Interviewer: An arginine sits among aromatic side chains on the strands of this site, which belongs to a bacterial DUF1214 domain-containing protein.

The target sequence: MTQGRPVGGLRRGPVRAQSARCTTDADGRPLDGAHAYVLHFDAGRTPPVRGFWSLTMMNDRQLFVDNPLDRYAIGDRSGMTTNPDGSLDIHIHIQHDNPGPERENNWLPAPEGSFNVFLRLYWPEQSALTAAWTPPSLLRRDADVS

The starting minibinder: NKEAEEAMEEIDALLDEAAELEGEDKKKLAKKIMKIIAKAMEKADEEEKEEFLDLFDEAFYLLHSAQ

Here is the predicted structure of the unmutated complex.
Amino acid sequence: MTQGRPVGGLRRGPVRAQSARCTTDADGRPLDGAHAYVLHFDAGRTPPVRGFWSLTMMNDRQLFVDNPLDRYAIGDRSGMTTNPDGSLDIHIHIQHDNPGPERENNWLPAPEGSFNVFLRLYWPEQSALTAAWTPPSLLRRDADVS
Amino acid sequence: NKEAEEAMEEIDALLDEAAELEGEDKKKLAKKIMKIIAKAMEKADEEEKEEFLDLFDEAFYLLHSAQ
């Protein structure tokens, strides 16, 4: 995922924002719902904001993706569960592979085909603005076990 | 296009209404707004989709700021 670029803020919320679009995994491969992915933040390395942040799922036509959860985005205020070590995993895979109740809060459903995600930071801290912090890449999971 | 502009005006008014609500009523309207935006984007051009995404993020903010 590339460094976020400054964009306009919200009319009814934080006035400064950054947006980063991600179309490829950590190895430069296009994102596709045929595969499962994880976006991992080390403990203390979630997006640095004074406001909030969100990760939004969109298909290759820049449309939201209908899914059983009515979940088009996930973020710091969505009720995700951190790992015991304080790190955070967001699971990204097709909407027909529900991960079960223990991971569902951290699941952002993907379409069956090509997709991209937008990471948006509202009221970003200086470390994001200067790229001292940059977003991690999506790691592809379904090929890694062999 | 005119349909997208009319949708944006409706969504903007609903966002103003949701900003005045609290608790579960705010959450319900914010979720409704997010679905309205998802539907409206189906006929939007690239520029209009970016504007709808900004409106979506406002609804998302309201949804999660209710608590």

What does that arginine meet?

Designer: That is the target's Arg120, and it pairs with Asp54 and Asp57 on the binder's third helix. All structures and binding changes here are computed predictions, unconfirmed by measurement. Each mutant is compared with the template, the best design so far.

Interviewer: Take Ile11→Val/Leu53→Gln/Phe60→Asn. Ile11 has no stable contact, Leu53 touches the target's Phe64, Phe118 and Arg120, and Phe60 its Phe52, Ser54, Ala73 and Ile74. Does this mutant at least match the template?

Designer: No, it is predicted to fall short. The binder shifts, with Gln53 meeting the target's Met58 and Asn60 hydrogen-bonding to Ser54. Polar amides probably replace the hydrophobic packing poorly.

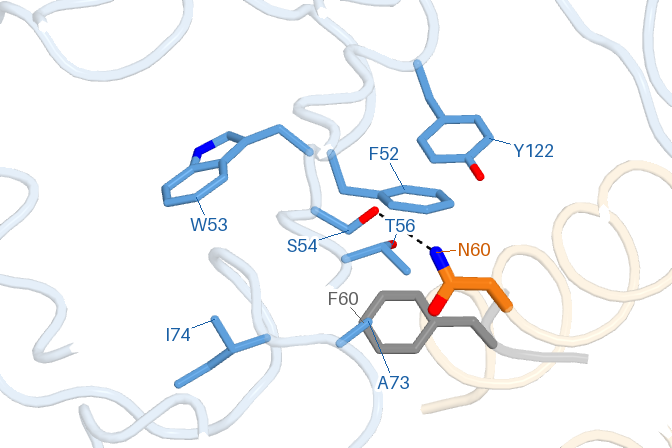
Phe60→Asn near the target's Phe52, Ser54 and Ala73, with the old side chain gray, the new one orange and target residues blue. Dashes in these pictures mark polar contacts in a single prediction; the text follows the consensus of the predictions, so the two can differ.

Interviewer: Lys39→Arg changes a second-helix residue with no lasting target contact. Keep, cut or indifferent?

Designer: Keep; predicted binding improves, and this becomes the template. Arg39 makes no lasting contact either. The binder's Glu58 gains a hydrogen bond to the target's Arg11 backbone, but the contacts offer no clear explanation.

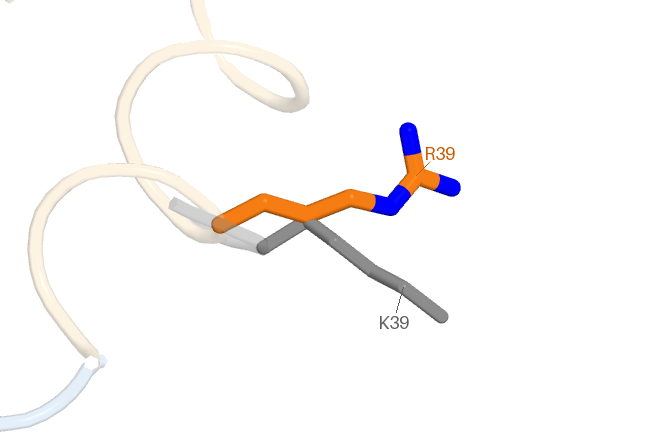
Lys39→Arg, with no target residue close enough to draw.

Interviewer: In Lys35→Met/Asp57→His/His64→Gln, Lys35 starts out paired with the target's Asp70. Asp57 bonds to its Ser54, Tyr122 and Arg120, and His64 touches its Arg77 and Ser78. How does the mutant compare?

Designer: It is predicted to bind far worse. Met35 meets the target's Tyr72, His57 hydrogen-bonds to Thr56, and Gln64 touches Phe52 and Arg77. Losing the salt bridges to Asp70 and Arg120 is the likely cost.

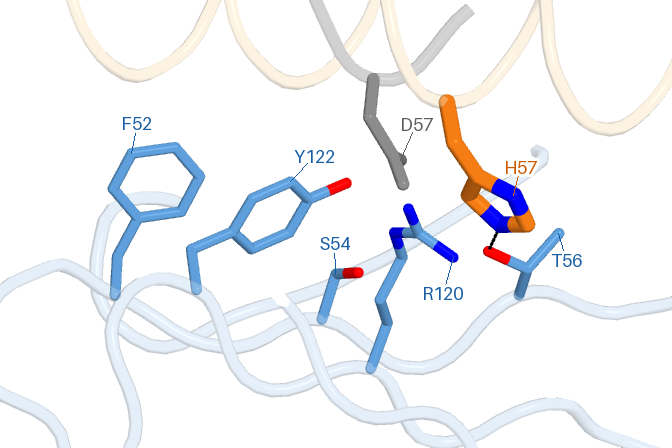
Asp57→His near the target's Thr56, Arg120 and Tyr122.

Interviewer: Consider Met41→Tyr/Leu55→Phe/Asp57→Tyr. Met41 touches the target's Phe64, Leu55 has no stable partner, and Asp57 holds that polar network. Would dropping it mean missing a better binder?

Designer: No, predicted binding declines. Tyr41 spreads onto the target's Met58 and Leu63, while Phe55 finds no partner. Tyr57 rests against Arg120 without a salt bridge, so extra bulk seemingly cannot replace the charge.

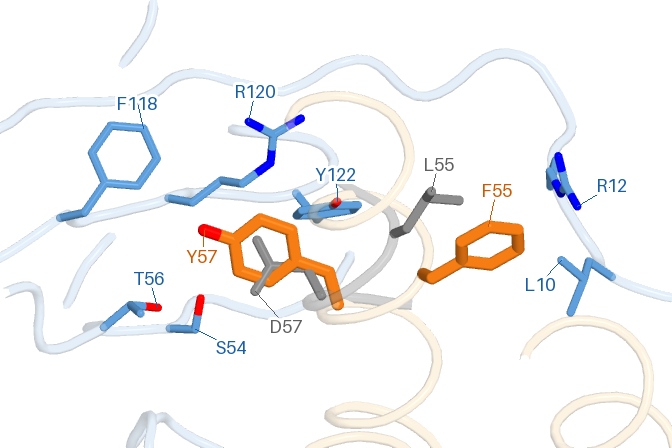
Asp57→Tyr/Leu55→Phe with the target's Ser54, Arg120 and Tyr122.

Interviewer: With Glu42→Tyr/Leu53→Gln, the old residues touch the target's Leu63 and Phe64, respectively. Is the effect positive, negative or null?

Designer: Negative, by prediction. Tyr42 stays on Leu63, while Gln53 trades Phe64 for the target's Met58. Lost hydrophobic contact is plausible, though this pair cannot separate the edits.

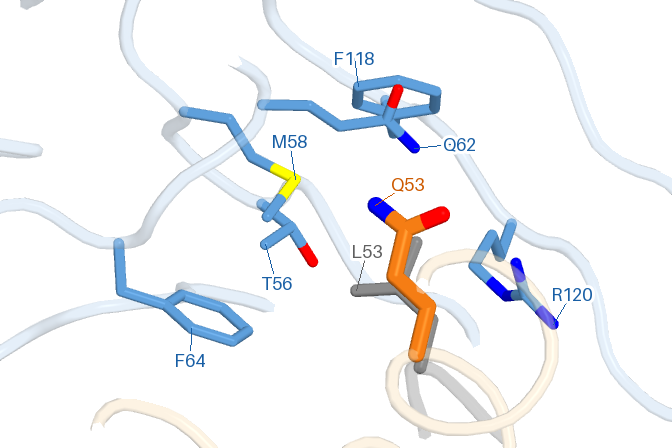
Leu53→Gln near the target's Met58 and Phe64.

Interviewer: Glu42→Tyr/His64→Leu alters the contacts with the target's Leu63 and with its Arg77 and Ser78. Is it at least as good as the template?

Designer: No, modelled binding is weaker. Tyr42 only grazes Leu63, and Leu64 keeps Arg77 but loses Ser78. Histidine may suit that polar loop better.

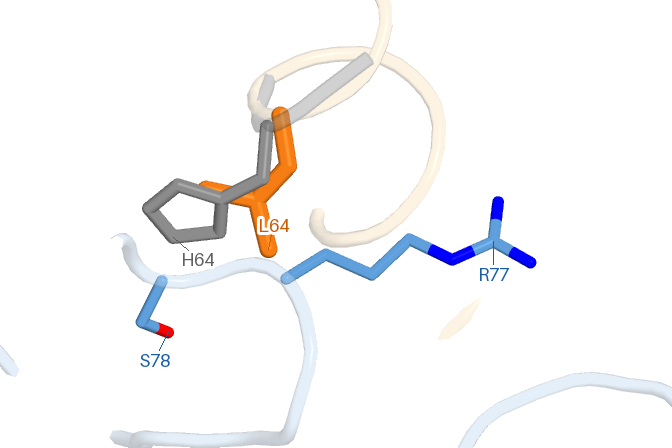
His64→Leu beside the target's Arg77 and Ser78.

Interviewer: What is your call on Lys35→Leu/Glu42→Arg/Tyr61→Phe? The old residues meet the target's Asp70, Leu63 and Phe52, in that order.

Designer: Cut; predicted binding worsens. Arg42 and Phe61 keep those partners, but Leu35 just brushes the target's Tyr72. The missing salt bridge to Asp70 is a reasonable suspect.

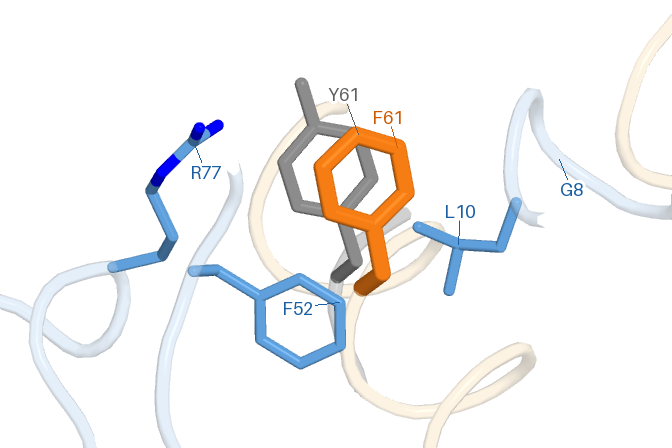
Tyr61→Phe near the target's Leu10, Phe52 and Arg77.

Interviewer: In Asp12→Met/Lys49→Glu/Phe60→Leu, Asp12 initially pairs with the target's Arg11 and Arg12. Lys49 hydrogen-bonds to its Arg61 backbone, and Phe60 covers its Ser54 and Ala73 through Gly75. How does binding compare?

Designer: It is predicted to be far worse. The mutant cannot be placed reliably, so its contacts are unknown. Removing an acid from the arginine loop, reversing a charge and losing a ring could all contribute.

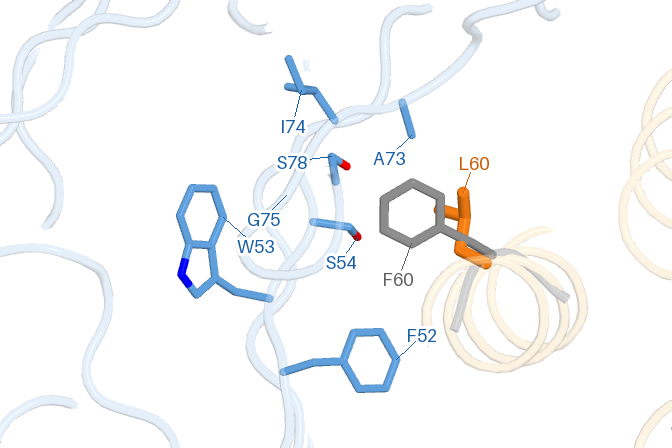
Phe60→Leu, laid onto the template's pose, near the target's Ser54, Ala73 and Gly75.

Interviewer: Phe60→Thr/His64→Glu changes that same ring and the histidine against the target's Arg77 and Ser78. Would I lose a better binder by skipping it?

Designer: No, predicted binding falls sharply. Thr60 has no stable contact, and Glu64 touches Arg77 without forming a salt bridge. Threonine is probably too small to fill the ring's place.

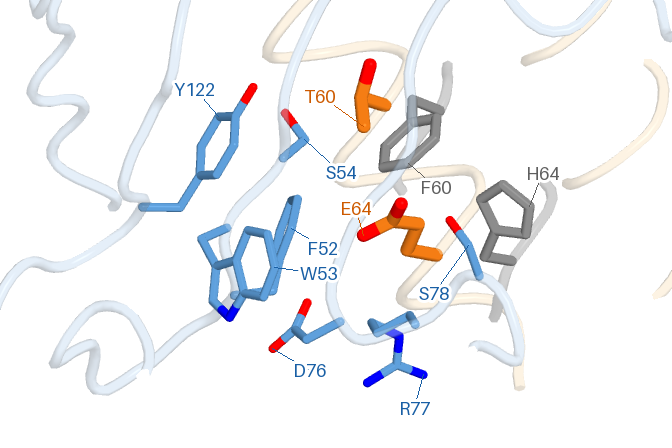
Phe60→Thr/His64→Glu near the target's Phe52, Ser54 and Arg77.

Interviewer: Ala38→Ile enlarges a residue touching the target's Phe64. What is the effect on affinity?

Designer: Essentially null in the prediction, so the template stays. Ile38 also reaches the target's Tyr72, but the binder's Leu53 leaves Phe64 and its Phe56 leaves Ala73. Gains and losses may cancel.

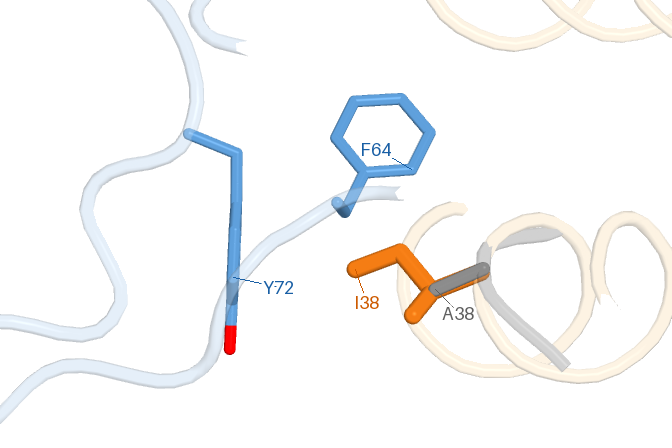
Ala38→Ile beside the target's Phe64 and Tyr72.

Interviewer: Take Glu58→Ala/Phe60→Leu. Glu58 hydrogen-bonds to the backbone of the target's Arg11 and Arg12 and pairs with Arg12's charge; Phe60 lies over its Ser54 and Ala73. Does this clear the bar?

Designer: No, it is expected to bind less well. The binder shifts, Ala58 loses the loop, and Leu60 merely skims the surface. Both shorter side chains apparently lack the reach.

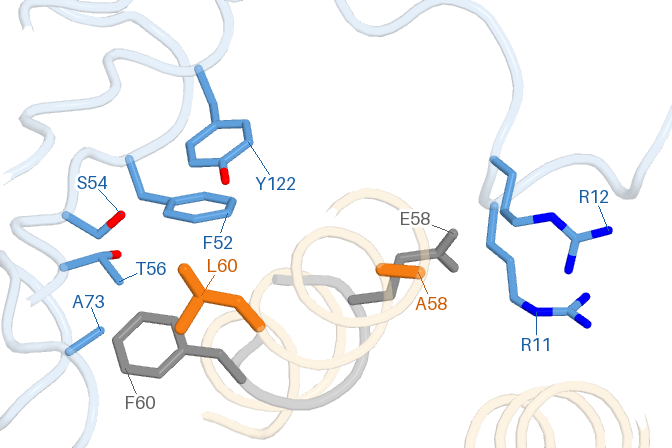
Glu58→Ala/Phe60→Leu with the target's Arg11, Arg12, Ser54 and Ala73.

Interviewer: In Ile11→Val/Met34→Ile/Ala38→Ile, Ile11 has no stable partner, Met34 grazes the target's Tyr72, and Ala38 touches its Phe64. Keep or cut?

Designer: Keep; computed binding improves, and the new template carries all three edits. Val11 still has no partner, but both isoleucines rest on Tyr72, with Ile38 retaining Phe64. They may cover those rings better together, although no single edit can take the credit.

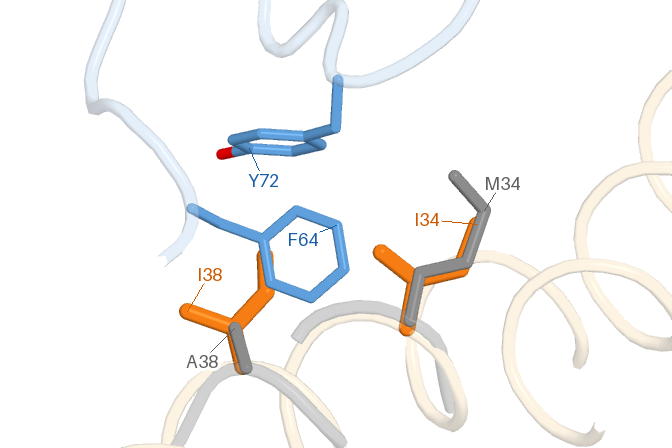
Met34→Ile/Ala38→Ile beside the target's Phe64 and Tyr72.

Interviewer: On this template, Glu42 only brushes the target's Leu63, and Leu53 touches its Thr56, Phe118 and Arg120. How does Glu42→Tyr/Leu53→Gln compare here?

Designer: It is predicted to bind worse. Tyr42 settles on Leu63, while Gln53 touches the target's Met58 and hydrogen-bonds to Gln62. These contacts apparently don't repay what leucine provides.

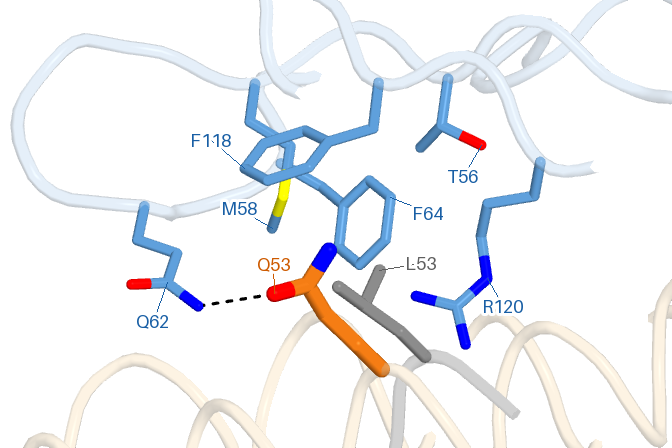
Leu53→Gln near the target's Met58, Gln62 and Phe118.

Interviewer: And Leu53→Gln alone, starting from those same leucine contacts? Would dropping it cost me a better binder?

Designer: No, predicted binding declines. Gln53 again turns to the target's Met58 and Gln62. This isolates the edit and suggests that nonpolar packing near Phe118 is worth more than the new hydrogen bond.

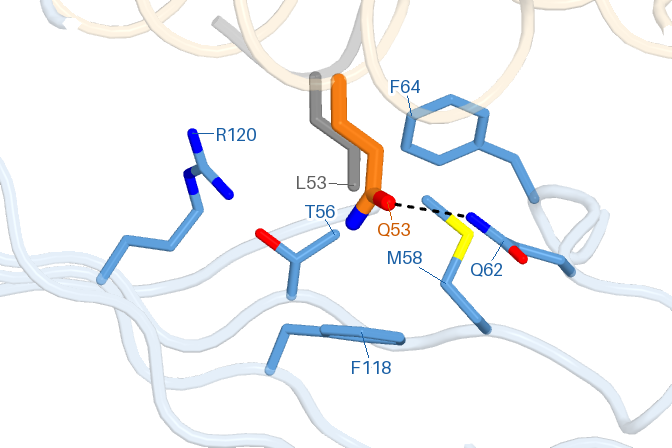
Leu53→Gln with the target's Thr56, Gln62, Phe118 and Arg120.

Interviewer: Glu5→Gln removes a first-helix charge with no lasting target contact. Positive, negative or null?

Designer: Null, as computed, and it isn't carried forward. Gln5 makes no lasting contact either, so that charge probably matters little.

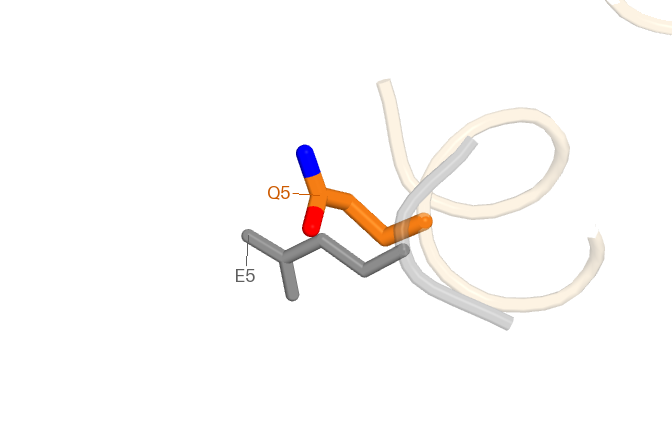
Glu5→Gln, with no target residue within drawing range.

Interviewer: For Leu15→Ala/Glu58→Asp, Leu15 leans on the target's Arg12, while Glu58 pairs with that arginine and hydrogen-bonds to the Arg11 backbone. Does the mutant hold level with the template?

Designer: No, it falls short in the prediction. Neither new residue keeps a stable contact. Aspartate preserves the charge, so length seems to matter, though the lost leucine may share the blame.

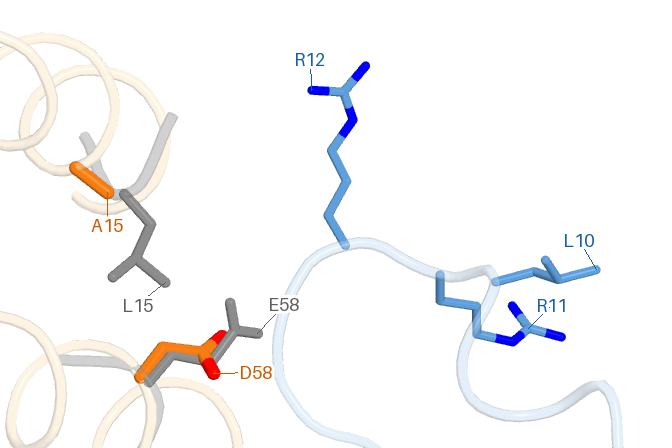
Leu15→Ala/Glu58→Asp near the target's Leu10, Arg11 and Arg12.

Interviewer: Your call on Ile38→Val/Met41→Leu? Ile38 touches the target's Phe64 and Tyr72, and Met41 its Met58 and Phe64.

Designer: Indifferent; predicted binding is flat, and the template stands. Val38 keeps both rings, and Leu41 exchanges Met58 for the target's Leu63. This patch appears to tolerate similar hydrophobic shapes.

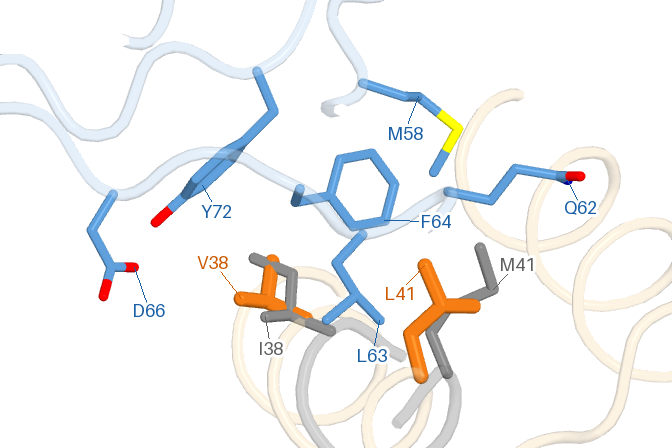
Ile38→Val/Met41→Leu near the target's Leu63, Phe64 and Tyr72.

Interviewer: Asn1→Ser/Ser65→Thr changes residues near opposite ends of the binder, neither in stable contact. How does it compare?

Designer: It is predicted to bind better and becomes the template. Ser1 has no partner, while Thr65 reaches the target's Arg77 and the binder's Glu42 regains Leu63. Threonine's extra methyl may help, but the edits aren't separated.

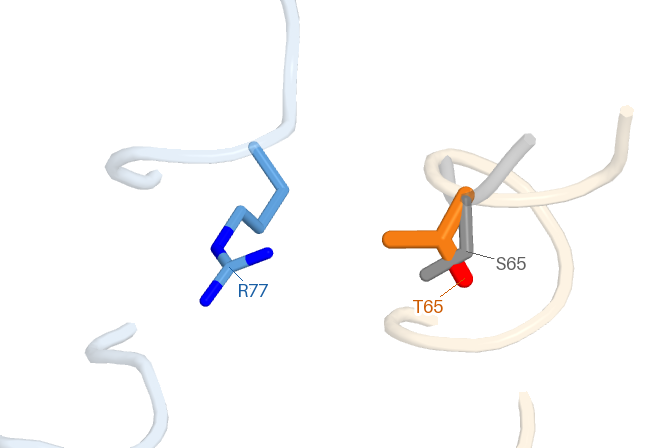
Ser65→Thr beside the target's Arg77.

Interviewer: Which design is best overall?

Designer: That one, carrying Asn1→Ser/Ile11→Val/Met34→Ile/Ala38→Ile/Lys39→Arg/Ser65→Thr. It is predicted to bind far better than the start, with a confidently modelled interface.

Its sequence: SKEAEEAMEEVDALLDEAAELEGEDKKKLAKKIIKIIIRAMEKADEEEKEEFLDLFDEAFYLLHTAQ

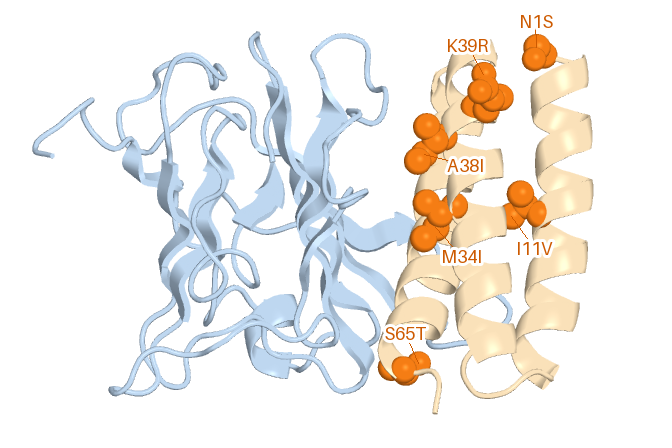
The final complex, with the target pale blue, the binder pale orange and side chains differing from the start as orange spheres.

Interviewer: What does this target want from a binder?

Designer: The predictions favor acids facing its arginines: the binder's Asp54 and Asp57 at Arg120, and Asp12, Asp16 and the longer Glu58 at the Arg12 loop. They also favor the binder's Lys35 opposite the target's Asp70.

For packing, they favor Leu53 against the target's Phe118, a ring at binder position 60 over its Ser54 and Ala73, and aliphatic side chains at 34, 38 and 41 over its Phe64 and Tyr72. The binder's His64 and Thr65 cover the Arg77 loop.

They argue against glutamine at 53, shrinking Phe60 or Glu58, and trading salt bridges for bulk. Of those warnings, only the one at 53 rests on an isolated edit.